The target is a phosphoesterase from Erysipelotrichaceae, possibly a single domain of the protein. Its site combines hydrophobic strand residues with neighbouring loops and largely polar helix surfaces.

Target sequence: MKIVVISDNHGRVEPLQEILQYHQDADVFIHCGDSELPVEYLSGYVAVRGNNDFYAELPDYRVLDLGEHRILVAHGHRLMFLDNRELLVNKAKSLDCDIVCFGHTHVFESRCIDNIYLVNPGSISRNRDGSAPCYAIITIEGDSIDIERKEYVLGCKF

Starting nanobody: QVQLVETGGGLVQPGGSLRLSCTASGFSVEFAVMNWVRQAPGKGLEWLSLIEPIEDTTSYADSVKGRFTISRDNAKNTLYLQMNSLQPDDTAVYFCARGVWLGGSPDFPFFFHWGQGTQVTVSS

Structure prediction before any mutation:
Amino acid sequence: MKIVVISDNHGRVEPLQEILQYHQDADVFIHCGDSELPVEYLSGYVAVRGNNDFYAELPDYRVLDLGEHRILVAHGHRLMFLDNRELLVNKAKSLDCDIVCFGHTHVFESRCIDNIYLVNPGSISRNRDGSAPCYAIITIEGDSIDIERKEYVLGCKF
Amino acid sequence: QVQLVETGGGLVQPGGSLRLSCTASGFSVEFAVMNWVRQAPGKGLEWLSLIEPIEDTTSYADSVKGRFTISRDNAKNTLYLQMNSLQPDDTAVYFCARGVWLGGSPDFPFFFHWGQGTQVTVSS
């Protein structure tokens, strides 16, 4: 199973469309919030509300049931304090999720806490750590979970 | 490998009903935007309906609104089209497809997985 995770495009439309076109073999497309676009532009994405999403009717979080794995998707702006991820981990545990896809910080993050994979794809538009715009690919094969950072190149042709 | 297989087509009298099925393999219909499209003899493609992932928000072309119902069964990985009040001008090859309208615009369809189609014939 291949899952593409993007976040924090902040009103830029082209990255959303290019990711769909480039990753046609993906099973799931996740958007972790702060799209700043009408909901029509999020078609094809499992999307949530970020702190700057005022236009779209979006839920604050989603749970994706993949059978052997469950994914919590949340922007995370109300579930984080500095580098503390305890609120995210506790919400995932309460929903029986073993993977969390989140955003907000504009910093790529991939780590495991209490057997819960925390995945922040960074910003597909502008990262706060000076790294190139990026996103994540999650590959699930049985009990194996692989999380890969991908650089986003504007105008990437297939 | 991605595959979409339509079934349930056939010959039906005017005013009749059919239920089309589309079984997917290689991806989950639960997490995809799924569409029904048809091609009448000598005509171009006509988009009919879509269903959004997860929440099952549906949309329909005016030509089928009220007569056709899109649905899915995630456990069977299968998309459905219930067609009621069929008329001769509903005669077409019916396709299921995975894809979206880029930017929400009807001018920019992007459908990247297609079935082979199933024939529906409505005649006396």

Numbering runs sequentially along each chain, without an antibody scheme. All structures and outcomes here come from a prediction model, and real binding may differ.

## Design 1

The binder changes are S28D, E55G and F108Y. Ser28 grazes target Asp27, Glu55 forms a salt bridge with target Arg62, and Phe108 has no steady contact. Computed binding drops sharply, and no reliable pose emerges. Losing the bridge or placing an acid beside Asp27 could be responsible.

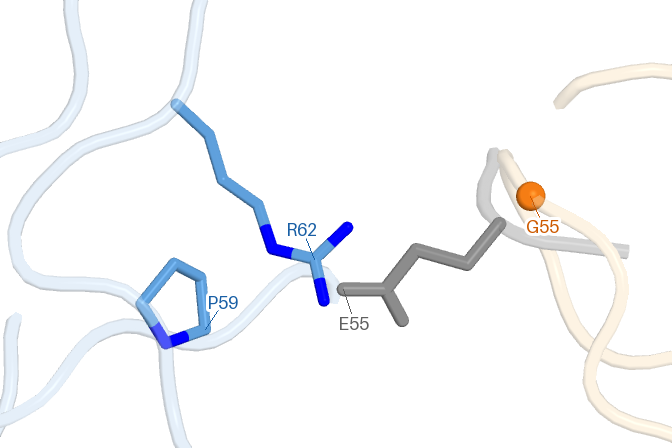
E55G near target Pro59 and Arg62, with the old side chain gray, the new orange and the target's residues blue. In every panel, a dashed line is a polar contact in that particular model; some don't hold up in repeat predictions, and the text doesn't count them.

## Design 2

Again from the start, V33I alters a light contact with target Ser43 and Gly44, and E55D shortens the acid that reaches target Arg62. Predicted binding is far weaker. The pose is uncertain, so crowding at 33 and insufficient reach at 55 are only possibilities.

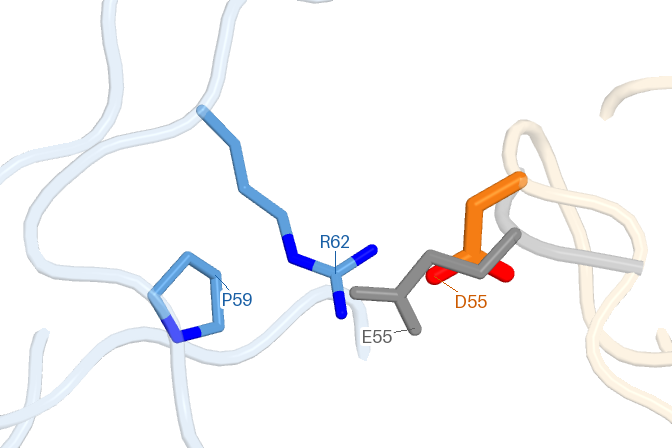
E55D beside target Pro59 and Arg62.

## Design 3

F27N and L102T make two binder residues polar: Phe27 brushes target Asp27, and Leu102 rests on target Gln17. The design underperforms badly in silico and cannot be placed reliably. Lost hydrophobic packing, within CDR1 or against Gln17, may be the cause.

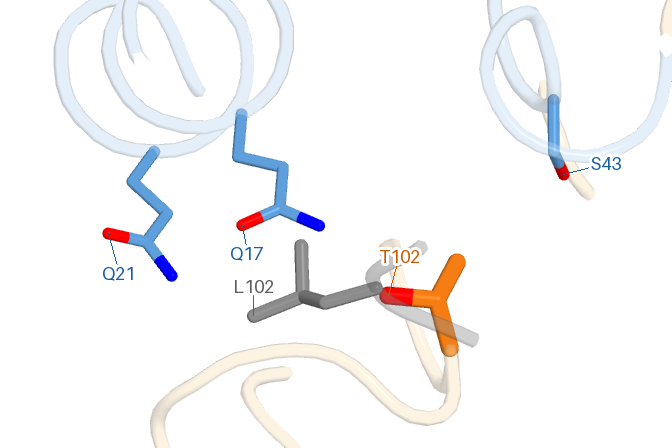
L102T with target Gln17, Gln21 and Ser43.

## Design 4

F31Y and F110Y each add a hydroxyl. Binder Phe31 lies against target Val28, Leu64 and Leu66, and binder Phe110 against target Gln21 and Gln24. Computed binding goes far down, with no dependable pose. Either hydroxyl might be costly to bury. The start remains the best design so far.

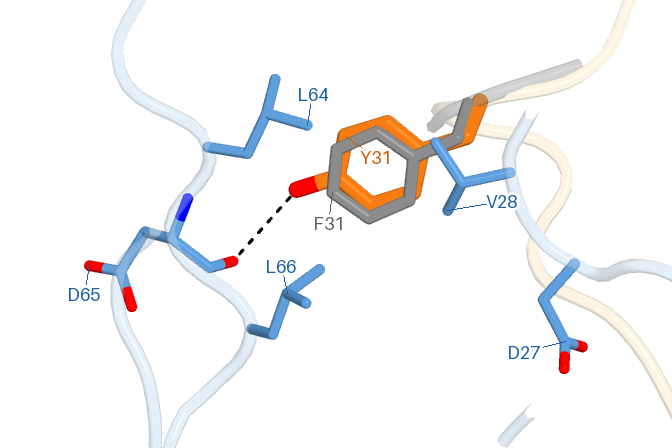
F31Y among target Val28, Leu64 and Leu66.

## Design 5

S28F, P53I and W101N alter one residue in each CDR. Ser28 skims target Asp27, while Pro53 and Trp101 have no lasting contact. Predicted binding is stronger, and all three changes carry forward.

Phe28 now packs against target Met1 and Leu66, Ile53 covers target Gly44, Tyr45 and Val46, and Asn101 grazes target Ser43. Binder Phe31 also reaches Val46. The added nonpolar contact plausibly outweighs the loss of binder Glu55's salt bridge, though no single change can be credited here.

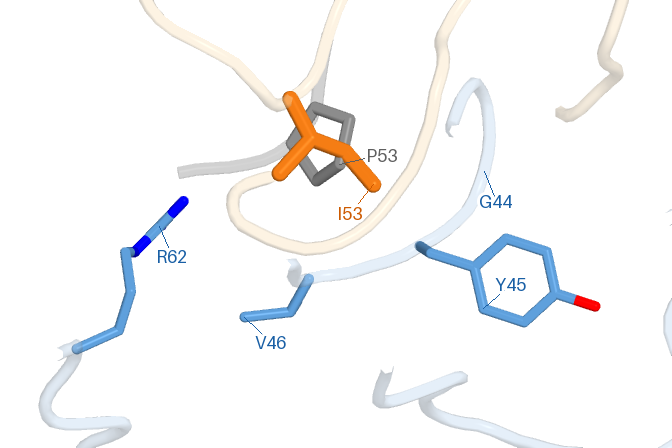
P53I beside target Gly44, Tyr45 and Val46.

## Design 6

I53Q replaces the isoleucine on the target's Gly44 to Val46 loop, and E55G removes a side chain that now just brushes target Glu57. The pair is predicted to weaken binding. Gln53 hydrogen-bonds to the backbone of target Gly44 and Tyr45 but leaves Val46. That may be a poor trade, or glycine may loosen CDR2.

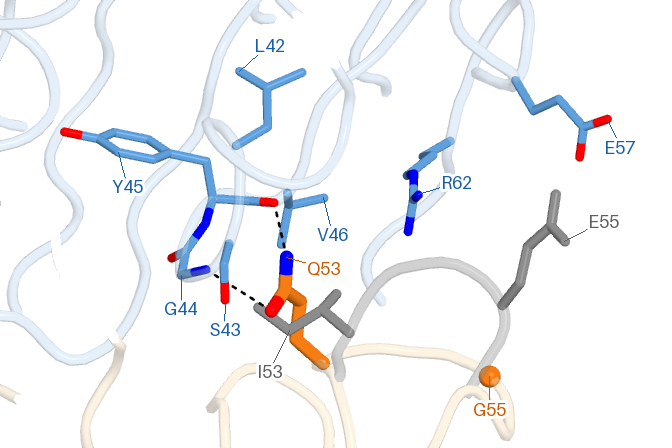
I53Q and E55G with target Gly44, Tyr45, Val46 and Glu57.

## Design 7

F108S and F111Y replace two CDR3 phenylalanines, neither in steady contact with the target. This design outperforms Design 5 in silico and becomes the best design so far. The new residues make no steady contact either, so the interface does not explain the gain.

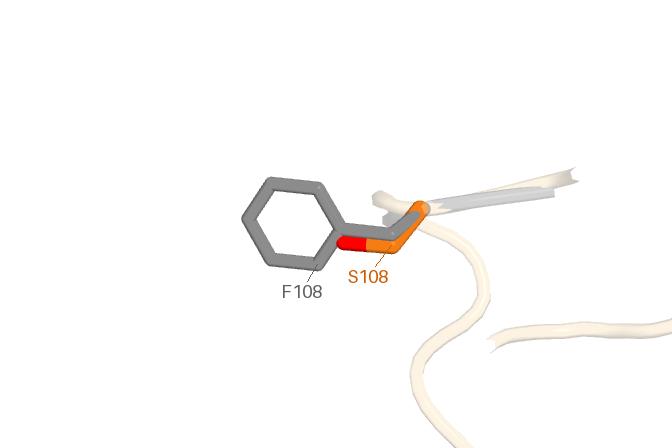
F108S, with no target residue near enough to draw.

## Design 8

F31Y is combined with I53Q. Binder Phe31 sits on target Val28, Val46, Leu64 and Leu66, and binder Ile53 on the target's Gly44 loop. Computed binding is essentially unchanged, and neither change is kept.

Tyr31 retains its packing and hydrogen-bonds to the backbone of target Asp65. Gln53 again bonds to the loop backbone, and binder Glu55 regains its bridge. These polar gains may merely repay the cost of shedding water.

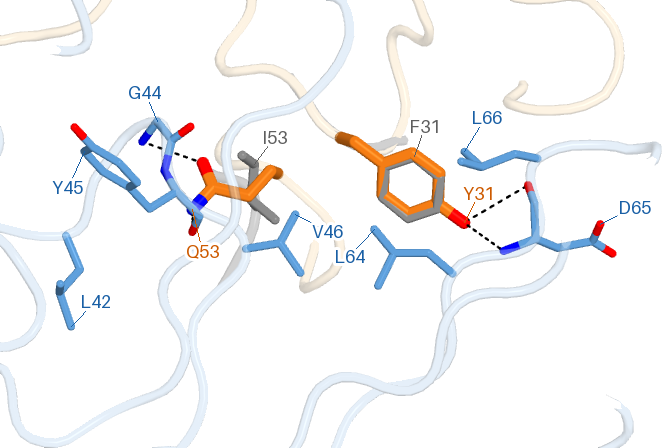
F31Y and I53Q with target Gly44, Tyr45, Leu64 and Asp65.

## Design 9

The changes are G26V, at a glycine skimming target Asp27, and F112H, at a ring lying on target Leu20, Gln24 and Phe29. Predicted binding is much weaker. Val26 still skims Asp27, but His112 keeps only target Phe29. A smaller, polar ring probably suits this patch poorly, although valine could also strain CDR1.

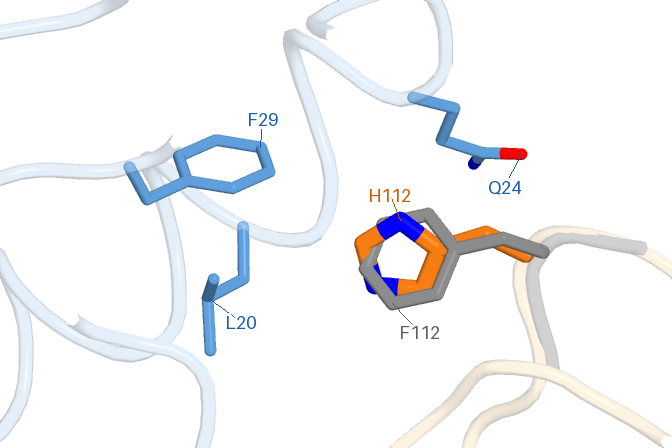
F112H against target Leu20, Gln24 and Phe29.

## Design 10

F28S and I53P restore two starting residues, replacing the ring on target Met1 and Leu66 and the isoleucine on the target's Gly44 loop. Computed binding goes down. Neither restored residue holds a contact, and binder Phe31 and Phe112 lose some packing, suggesting that the larger side chains help seat the nanobody.

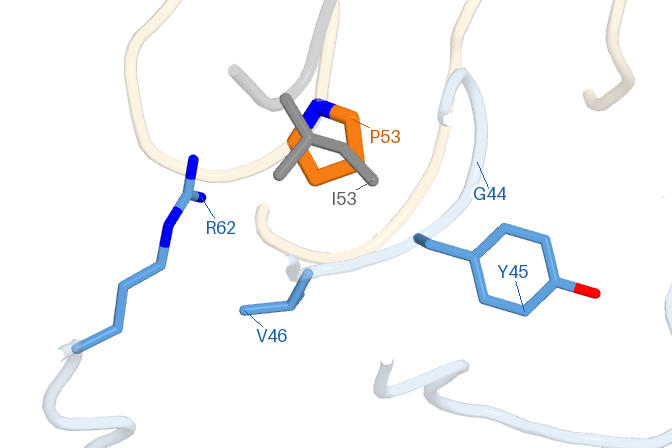
I53P near target Gly44, Tyr45 and Val46.

## Design 11

E55R reverses the charge of a binder residue currently without a steady partner, and L102V shortens the leucine on target Gln17 and Gln21. The design underperforms in silico. Arg55 forms a salt bridge with target Glu57, while Val102 reaches only Gln17. The new bridge may not make up for the lost packing.

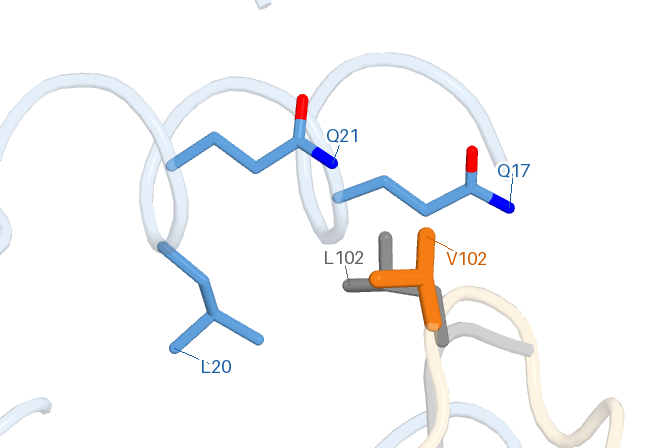
L102V with target Gln17, Leu20 and Gln21.

## Design 12

V33H and G103I enlarge two binder residues. Val33 lightly touches target Ser43 and Gly44, and Gly103 grazes target Gln17, Glu40 and Tyr41. Computed binding falls steeply, leaving no trustworthy pose. There may be too little room at either position.

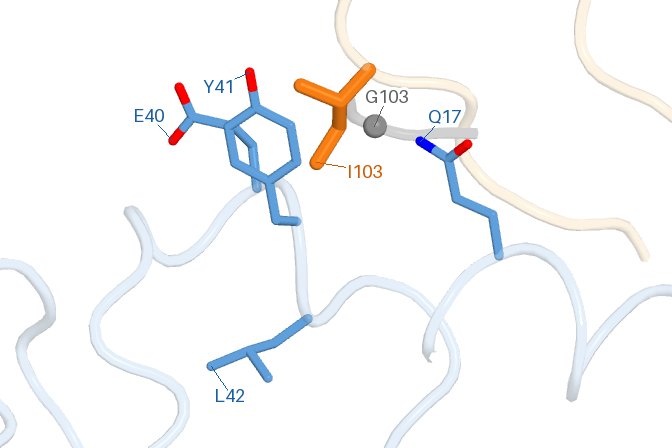
G103I laid onto the earlier pose, near target Gln17, Glu40 and Tyr41.

## Design 13

F28S takes the ring off target Met1 and Leu66, while G104E replaces a glycine brushing target Glu40. Predicted binding is weaker. Ser28 has no stable contact, and Glu104 only skims target Val13 and Gln17. Lost packing at 28 would fit Design 10, though repulsion from Glu40 may contribute.

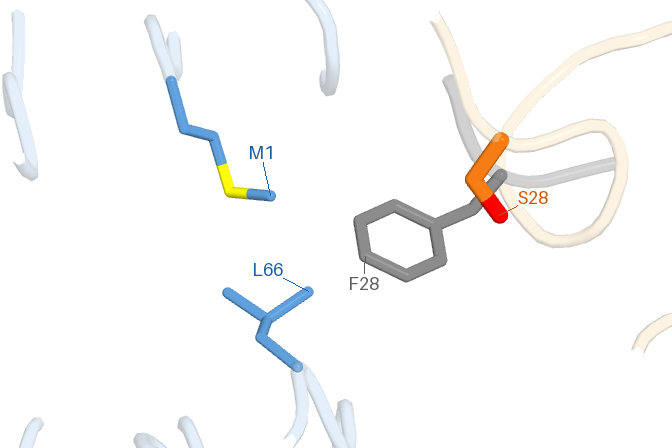
F28S beside target Met1 and Leu66.

## Design 14

I53L reshapes the side chain on the target's Gly44 loop, and R98K replaces an arginine hydrogen-bonded to the backbone of target Ala26. Together they are predicted to weaken binding greatly. Both new residues keep those contacts, while binder Phe31 loses target Val46 and binder Glu55 regains its bridge. These shifts do not explain so large a drop.

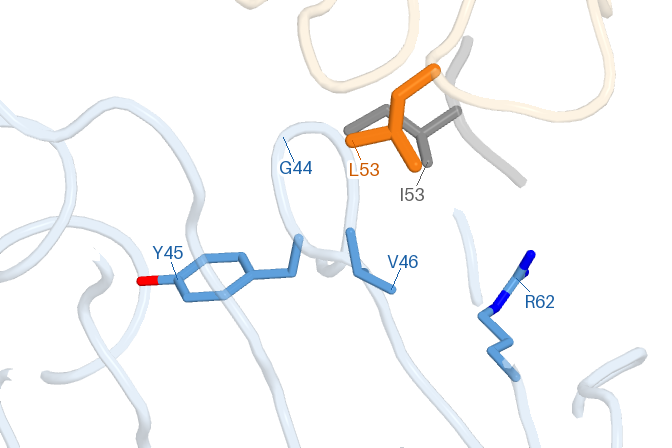
I53L against target Gly44, Tyr45 and Val46.

## Design 15

This design carries F31R, I53L and H113T. Binder Phe31 occupies the target's valine and leucine patch, Ile53 covers its Gly44 loop, and His113 grazes its Gln24. Computed binding goes down heavily, and no reliable pose is found. A charge in the hydrophobic patch is a likely cause, but it is not tested alone.

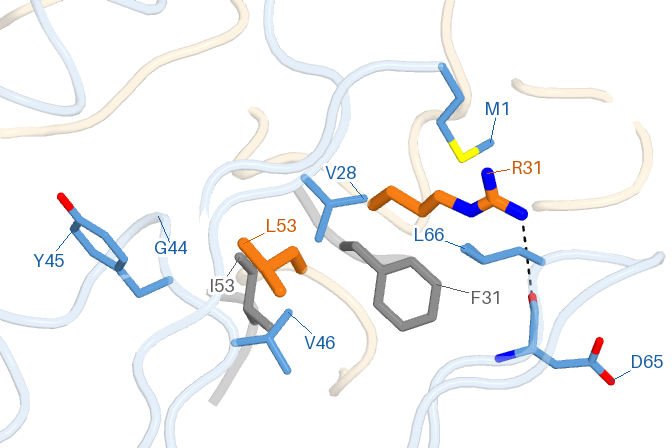
F31R and I53L with target Val28, Gly44, Val46 and Leu66.

## Design 16

F28L and V29F alter CDR1 of Design 7, still the best design so far. Phe28 rests on target Met1 and Leu66, and Val29 has no steady contact. Predicted binding is stronger, and both changes are kept.

Leu28 keeps Met1 and trades Leu66 for packing and a backbone hydrogen bond with target Asp27. Binder Phe29 makes no steady contact. In CDR2, Ile53 retains only target Val46, Ile54 gains target Val46 and Arg62, and Glu55 bridges to Arg62 again. A reshaped CDR1 may let the nanobody settle differently.

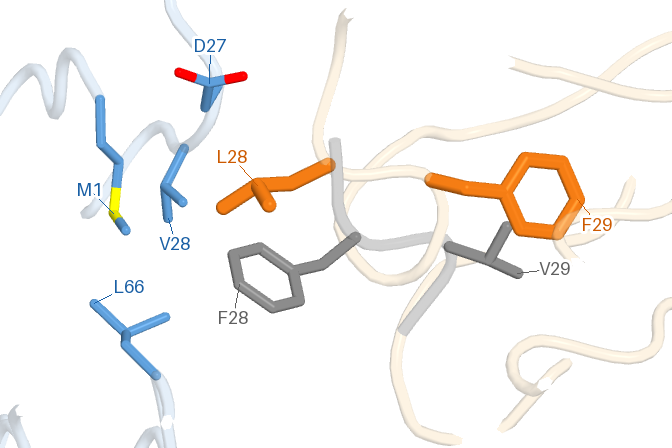
F28L and V29F near target Met1, Asp27, Val28 and Leu66.

## What the predictions favor

Design 16 is the best overall, with far stronger predicted binding than the start and a confidently modelled interface. It carries S28L, V29F, P53I, W101N, F108S and F111Y.

Final sequence: QVQLVETGGGLVQPGGSLRLSCTASGFLFEFAVMNWVRQAPGKGLEWLSLIEIIEDTTSYADSVKGRFTISRDNAKNTLYLQMNSLQPDDTAVYFCARGVNLGGSPDSPFYFHWGQGTQVTVSS

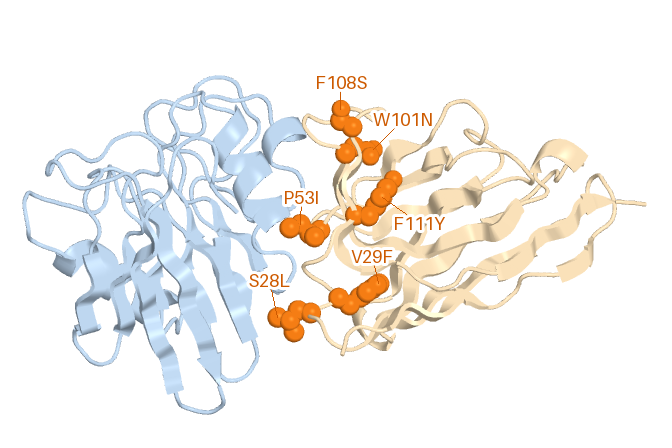
The final complex, with the target pale blue, the binder pale orange and side chains that differ from the start as orange spheres.

The predictions favor hydrophobic binder side chains across the site: leucine or phenylalanine at 28 on target Met1, an aromatic ring at 31 on the valine and leucine patch, and isoleucines at 53 and 54 on target Val46. In CDR3, the best design keeps Leu102 and Phe110 against target glutamines, and Phe112 on target Leu20, Gln24 and Phe29.

Polar contacts complete the interface. Binder Glu52 bonds to target Ser43, binder Arg98 to the backbone of target Ala26, and binder Glu55 to target Arg62, although that bridge comes and goes among good designs.

Because changes come in groups, the cautions are tentative. The predictions disfavor serine at 28, charge at 31, histidine at 112, shorter residues at 102, added bulk at 33 or 103, and replacing Glu55. Even the conservative pairing of I53L with R98K is predicted to be very costly.